Q: The target is a YopX protein domain-containing protein from a Bacteroidales bacterium: MEKLISWKRGIFSRTYTFYSNSLEIGFLKIGAWSNNAKGSINGKEYEFITKGLFKQETSIIDCKISSIVGTIIYNSWKSKAIIKLVDGTEYNWQYTNFWHTKWSLNKELYFINYKGSCFKGEIVSYISDELLIISGLFISNYYSQKNAAAAVT

The starting nanobody, numbered sequentially rather than by an antibody scheme, is: QVQLQESGGGLVQAGGSLRLSCAASGSGLRVLVMGWYRQAPGKQRELVAAIFSSGSTIYANSVKGRFTISRDNAANTVYLQMNSLKPEDTAVYYCNVLAALRGGPQPAYWGQGTQVTVSS

In silico complex, binder last:
Amino acid sequence: MEKLISWKRGIFSRTYTFYSNSLEIGFLKIGAWSNNAKGSINGKEYEFITKGLFKQETSIIDCKISSIVGTIIYNSWKSKAIIKLVDGTEYNWQYTNFWHTKWSLNKELYFINYKGSCFKGEIVSYISDELLIISGLFISNYYSQKNAAAAVT
Amino acid sequence: QVQLQESGGGLVQAGGSLRLSCAASGSGLRVLVMGWYRQAPGKQRELVAAIFSSGSTIYANSVKGRFTISRDNAANTVYLQMNSLKPEDTAVYYCNVLAALRGGPQPAYWGQGTQVTVSS
Repeated sequence: MEKLISWKRGIFSRTYTFYSNSLEIGFLKIGAWSNNAKGSINGKEYEFITKGLFKQETSIIDCKISSIVGTIIYNSWKSKAIIKLVDGTEYNWQYTNFWHTKWSLNKELYFINYKGSCFKGEIVSYISDELLIISGLFISNYYSQKNAAAAVT
Repeated sequence: QVQLQESGGGLVQAGGSLRLSCAASGSGLRVLVMGWYRQAPGKQRELVAAIFSSGSTIYANSVKGRFTISRDNAANTVYLQMNSLKPEDTAVYYCNVLAALRGGPQPAYWGQGTQVTVSS
């Protein structure tokens, strides 16, 4: 059965809140001066630590075991990313429409589909993995911040 | 156990049409995602189209506007209508199905493949 999740974020908030059946189930909180973040769904907690200047990578840390469980590698020219888990599994992240209001994370037919804006949206997941669900929103925020910075310069 | 039955391939002239079908069967089967991949000689397998239980679809850029994916939920069957075929569409087309069995793991199942050949 697919999972249906929504998110909301206030105009001045750095915190996305996740909902299922109108019940708050978690969050993604973006750091004030970095692309670092902390996220949780159903009590499973992860940290996202981004390093590098021009070629950035994000390490995903499982907070309960204090270990890296995955890495996000970005292709900024194409606005794409790859999530590599420590077991060798890889997921592709990409926008699925021209306006960048829809995106997906997938391995073969294992999809998590997102649609929305920076303030609210919906997730239809065919993967039962909280880390991946959070990561798909994290990457969209990463590119939204990067695109906003490019527009100012 | 899930069984996939593919049909509809063959040889066609450029500009022609073909319709692929793939029926999934199995006890306690709940089909979540259905779609097609293709593989031309010497190339990697690539996603052509997918259709989700929600009714949403995704297409490769190379086939947008020419190919249409649809599904018959009662028959657990996915169809790929391929119009305006080009020689570049020549490949083996593989049905792919993501399904749940009695609430267990959601394994992916692959068909045997069907050859599509588009002559110029």

A: All structures and binding effects here are computed predictions, not experimental findings.

Q: The binder's A50, in CDR2, grazes the target's L109. Following A50D, how does predicted binding compare with the starting design?

A: It is worse, and the model finds no reliable pose. A charge beside a leucine is probably costly, since aspartate must shed water without gaining a polar partner.

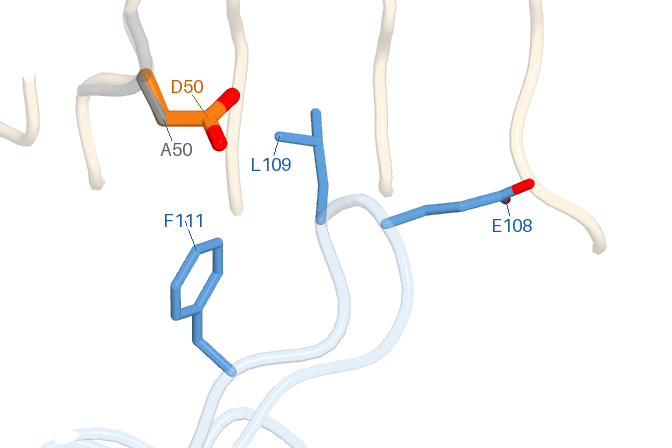
A50D is overlaid on the earlier pose near target E108, L109 and F111, with the old side chain gray, the new one orange and target residues blue. The close-ups each come from a single predicted structure, whose polar contacts are dashed; the text follows the consensus of the predictions, so the two can differ.

Q: The binder's A108, in CDR3, rests against the target's Y110 and hydrogen-bonds to it through its own backbone. What does A108W do to predicted affinity?

A: It falls, and the docking becomes uncertain. Tryptophan's broad, rigid ring may be too hard to fit here.

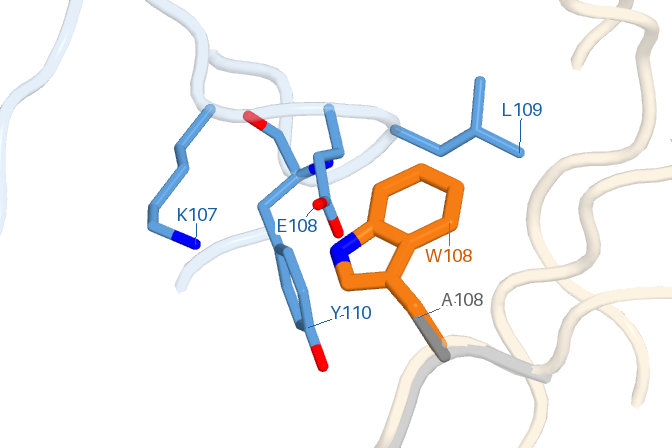
A108W is overlaid on the earlier pose near target K107, E108, L109 and Y110.

Q: The binder's F52, in CDR2, lies against the target's F111, N113 and Y126. Is F52S a good or bad idea for binding?

A: Bad, as modelled: binding drops and no convincing pose emerges. Small, polar serine presumably cannot supply the surface that the ring offers two aromatic neighbors.

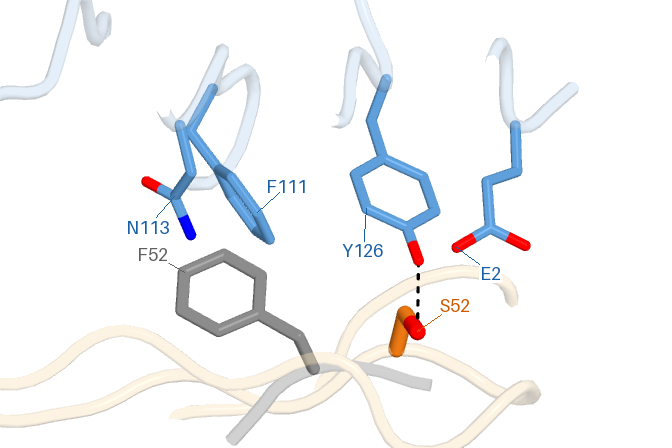
F52S is shown with target E2, F111, N113 and Y126.

Q: The backbone of the binder's Q106, in CDR3, hydrogen-bonds to the target's Y110. Does Q106D increase predicted binding, decrease it or leave it unchanged?

A: It increases it, and this variant becomes the current lead. D106 keeps that bond and adds one to the backbone of the target's M1. A short acidic side chain may suit the start of the target chain, where a free amino group would be positively charged.

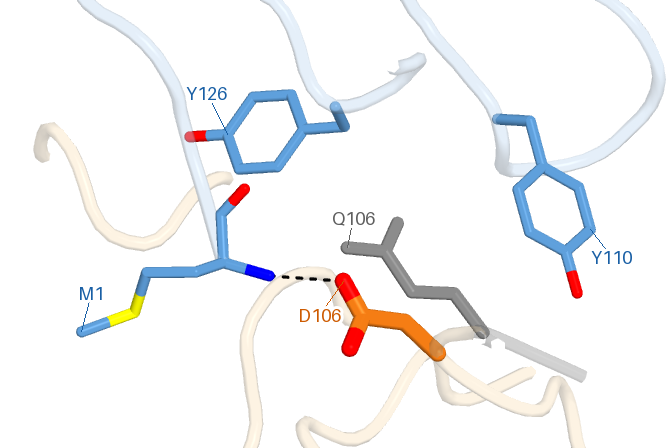
Q106D is shown with target M1, Y110 and Y126.

Q: Next door, the binder's P107 only brushes the target's Y110. After P107R, how does the binder compare with the current lead?

A: It is predicted to bind worse. Arginine makes equally little contact, and the binder's D106 loses its backbone bond to target Y110. Proline restricts the backbone, so it may help hold its neighbor in place.

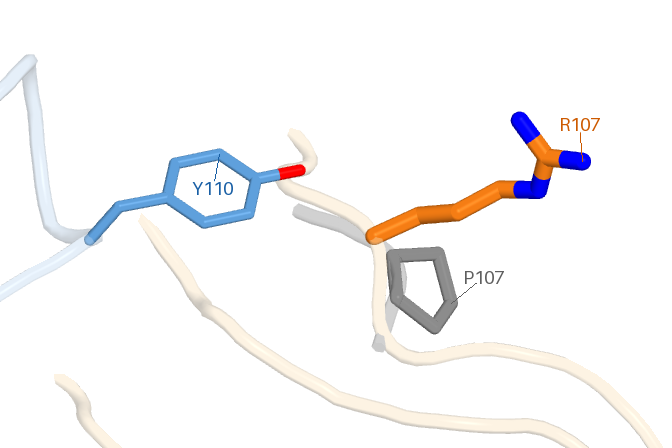
P107R is shown with target Y110.

Q: Back at the binder's F52, against target F111, N113 and Y126, how does predicted affinity change with F52I?

A: It falls sharply, with no dependable pose. Isoleucine is hydrophobic but shorter and branched, which suggests that shape matters along with greasiness.

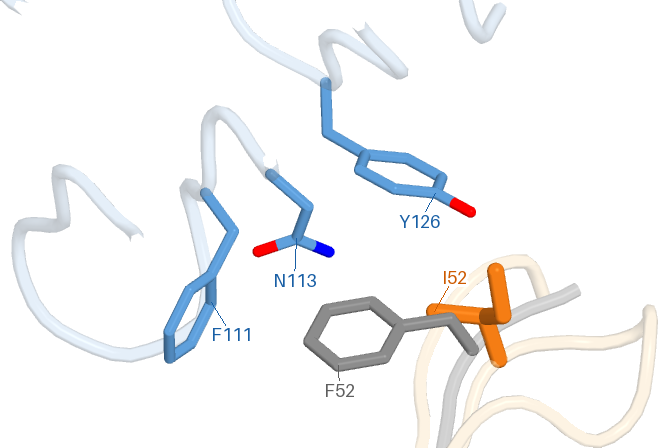
F52I is overlaid on the earlier pose near target F111, N113 and Y126.

Q: Is F52M, replacing the ring that makes those same three contacts, a good or bad idea?

A: Bad; predicted binding drops steeply and the binder's placement is again uncertain. Methionine has more reach, but its flexible chain probably cannot stand in for a flat aromatic face.

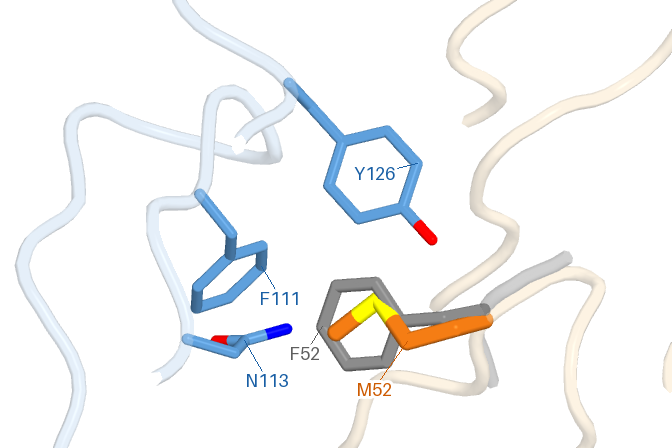
F52M is shown with target F111, N113 and Y126.

Q: The binder's S54, in CDR2, makes glancing contact with the target's Y126. How would you classify the effect of S54T?

A: Predicted binding is increased, so the current lead now carries Q106D+S54T. T54 settles against the target's V124. Threonine keeps the hydroxyl and adds a methyl group, a likely match for valine's small nonpolar surface.

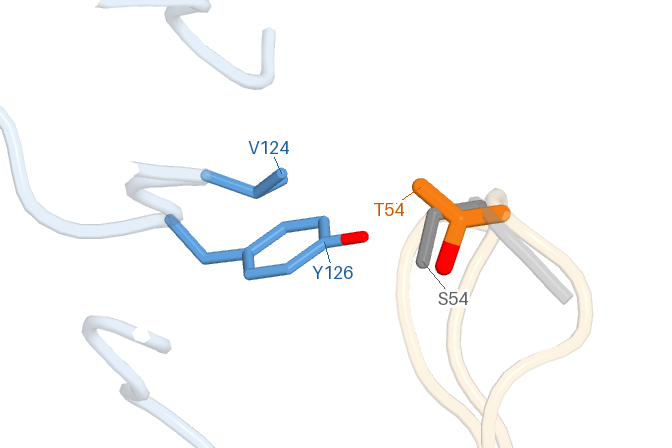
S54T is shown with target V124 and Y126.

Q: In the current lead, the binder's A108 sits against the target's Y110. How does the binder compare following A108Q?

A: It is predicted to bind far better, and Q106D+S54T+A108Q becomes the current lead. The binder's Q108 hydrogen-bonds to the target's E108 and to the backbone of target L109, while lying along target L109 and Y110. The binder's Y37 gives up a contact with that leucine. Unlike tryptophan, glutamine is slim and flexible, which probably lets it fit while its amide reaches polar partners.

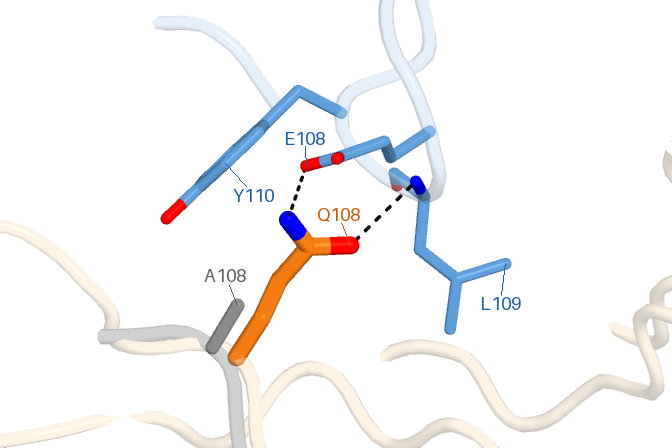
A108Q is shown with target E108, L109 and Y110.

Q: The binder's A100, in CDR3, just reaches the target's M1. What happens to predicted affinity with A100G?

A: It holds about steady, and the current lead stays. Glycine makes no lasting contact with the target, so the lost methyl group seems to contribute little.

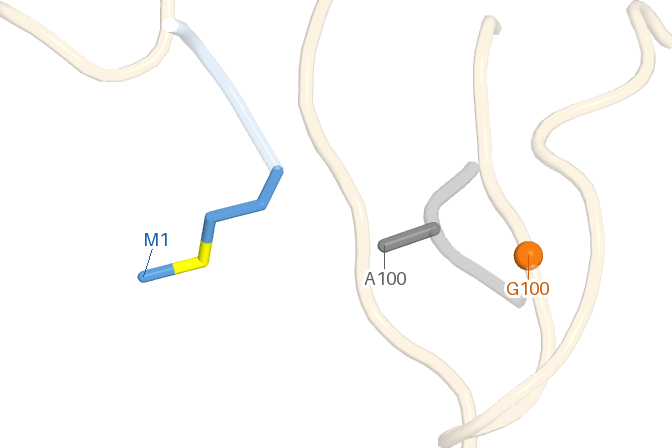
A100G is shown with target M1.

Q: The binder's L98, in CDR3, nestles against the target's L109 and Y110. Is L98F a good or bad idea?

A: Bad, with a large drop in predicted binding and no trustworthy pose. Both residues are hydrophobic, so the likely trouble is a larger, stiffer ring in a space that fits leucine.

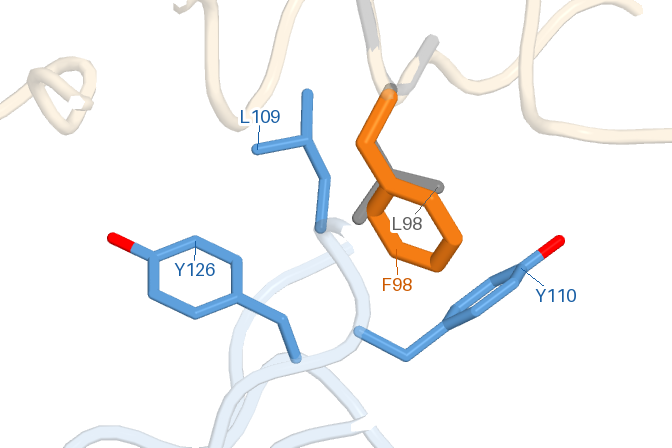
L98F is overlaid on the earlier pose near target L109, Y110 and Y126.

Q: The binder's P107 still only skims the target's Y110. With Q106D+S54T+A108Q in place, does P107R increase, decrease or preserve binding?

A: Predicted binding is roughly unchanged, and proline stays. Arginine again makes scant contact, and the binder's D106 again loses its backbone bond to target Y110. This time, though, the binder's Q108 gains packing against the target's E108, which may offset the loss. The same replacement can fare differently as its neighbors change.

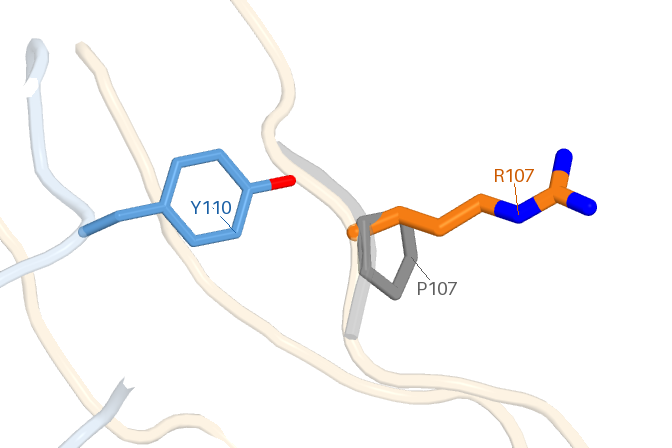
P107R is shown with target Y110.

Q: With the binder's F52 still meeting target F111, N113 and Y126, how does F52Q compare with the current lead?

A: It is predicted to bind far worse, without a settled pose. An amide could in principle pair with the target's asparagine, but like serine, isoleucine and methionine, glutamine lacks the ring this patch appears to need.

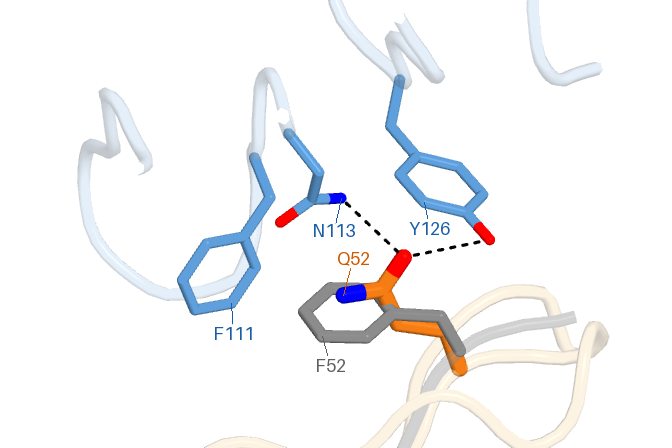
F52Q is shown with target F111, N113 and Y126.

Q: The binder's G35, at the end of CDR1, has marginal contact with the target's L109. How does predicted affinity respond to G35P?

A: It falls steeply, and the model cannot place the binder with confidence. So little contact hardly explains that. Proline removes a backbone hydrogen-bond donor and may distort the nanobody strand that supports the binding face.

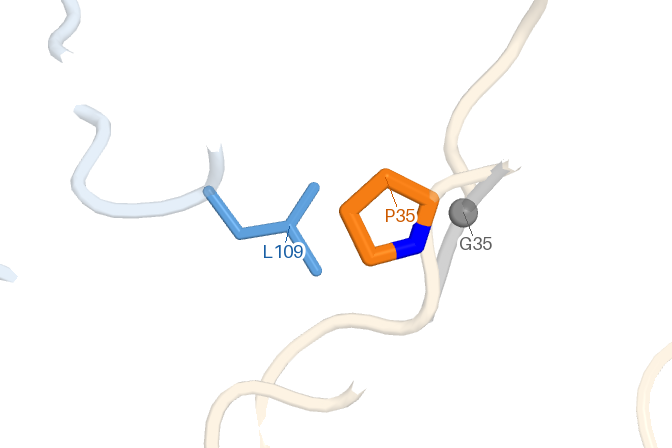
G35P is overlaid on the earlier pose near target L109.

Q: The binder's S53, in CDR2, hydrogen-bonds to the target's E2 and Y126, and its backbone also bonds to that tyrosine. Is S53M a good or bad idea?

A: Bad; modelled binding drops. Methionine holds no stable contact with the target, and the binder's T54 leaves target V124, although the binder's A50 gains contact with target F111. Serine's hydroxyl probably anchors the loop in a way that a longer, nonpolar side chain cannot.

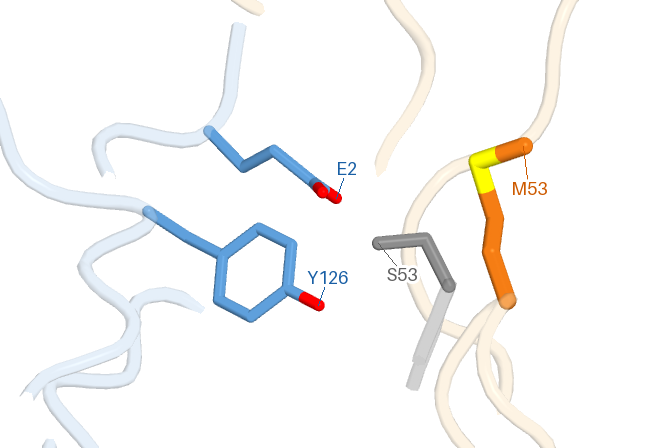
S53M is shown with target E2 and Y126.

Q: Returning to the binder's L98, against target L109 and Y110, how would you classify L98W?

A: Predicted binding is greatly decreased, with no credible pose. Together with phenylalanine, this suggests that the site has too little room for an aromatic ring.

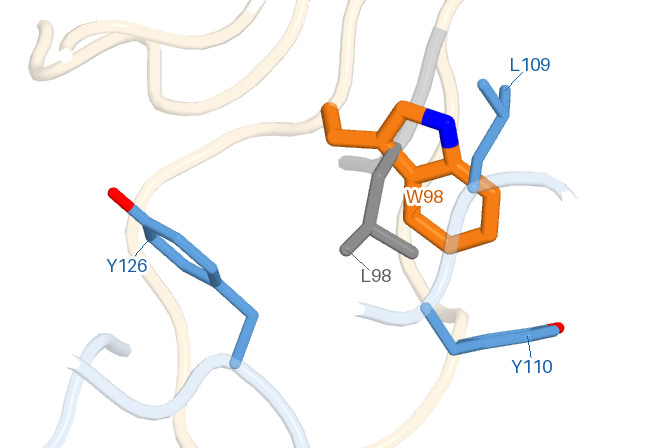
L98W is shown with target L109, Y110 and Y126.

Q: The binder's V33, in CDR1, touches the target's L109 and Y126. Following V33L, how does the binder compare with the current lead?

A: It is expected to bind far worse, and its position on the target is unresolved. Leucine adds just one carbon but branches farther from the backbone, which may crowd a snug fit.

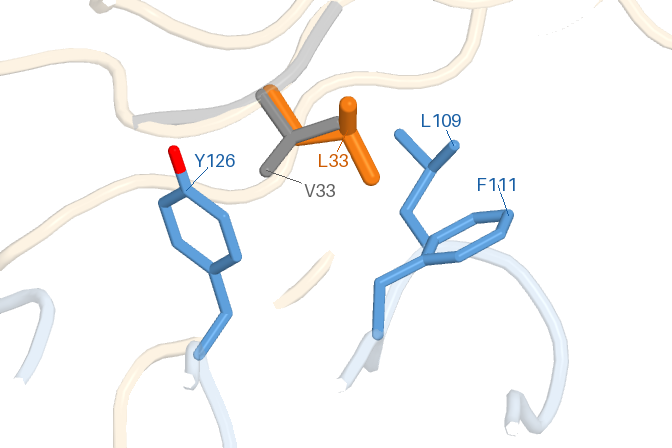
V33L is overlaid on the earlier pose near target L109, F111 and Y126.

Q: The binder's D106 hydrogen-bonds to the backbone of the target's M1 and, through its own backbone, to target Y110. What does D106Y do to predicted affinity?

A: It falls, so aspartate stays. Tyrosine makes both bonds and also leans on target M1, so the contacts do not explain the decline. Charge might, since aspartate also outperforms neutral glutamine here.

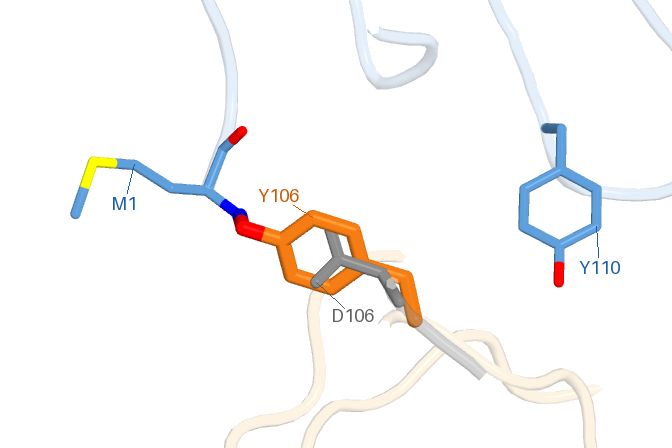
D106Y is shown with target M1 and Y110.

Q: Which design is best overall?

A: The one carrying S54T+Q106D+A108Q, which has a confidently modelled interface and is predicted to bind far better than the starting design.

Its sequence is: QVQLQESGGGLVQAGGSLRLSCAASGSGLRVLVMGWYRQAPGKQRELVAAIFSTGSTIYANSVKGRFTISRDNAANTVYLQMNSLKPEDTAVYYCNVLAALRGGPDPQYWGQGTQVTVSS

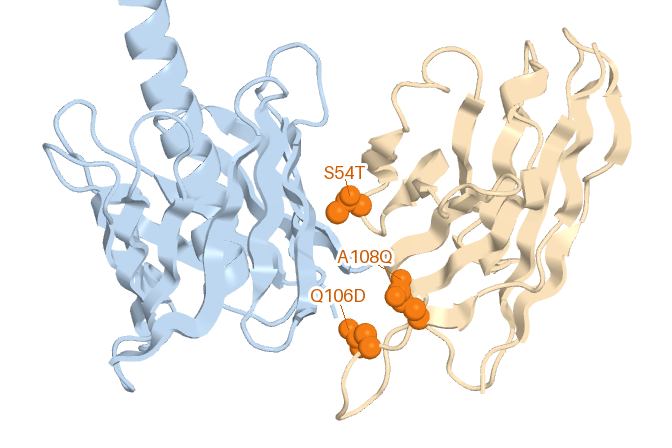
The whole final complex is shown with the target pale blue, the binder pale orange and the side chains changed by S54T+Q106D+A108Q as orange spheres.

Q: What does this target want from a binder?

A: The predictions favor a closely fitted hydrophobic center. That means phenylalanine at binder position 52 against target F111, N113 and Y126, valine at 33 against target L109 and Y126, and leucine at 98 against target L109 and Y110.

Around it, they favor polar side chains that reach specific partners. At binder position 108, glutamine bonds to target E108 and the L109 backbone and gives the largest predicted gain. Serine at 53 bonds to target E2 and Y126, and threonine at 54 adds nonpolar contact with target V124. Aspartate at 106 meets target M1, though any benefit from the chain end may not carry over if this sequence is part of a longer protein.

The binder's R30 also forms a salt bridge with target E2, and its framework Y37 and W110 flank target E108, but no variant tests them.

The predictions argue against losing the ring at binder position 52, enlarging 33 or 98, and placing proline at 35, aspartate at 50, methionine at 53, tyrosine at 106 or tryptophan at 108. Glycine at 100 and arginine at 107 bring no predicted gain.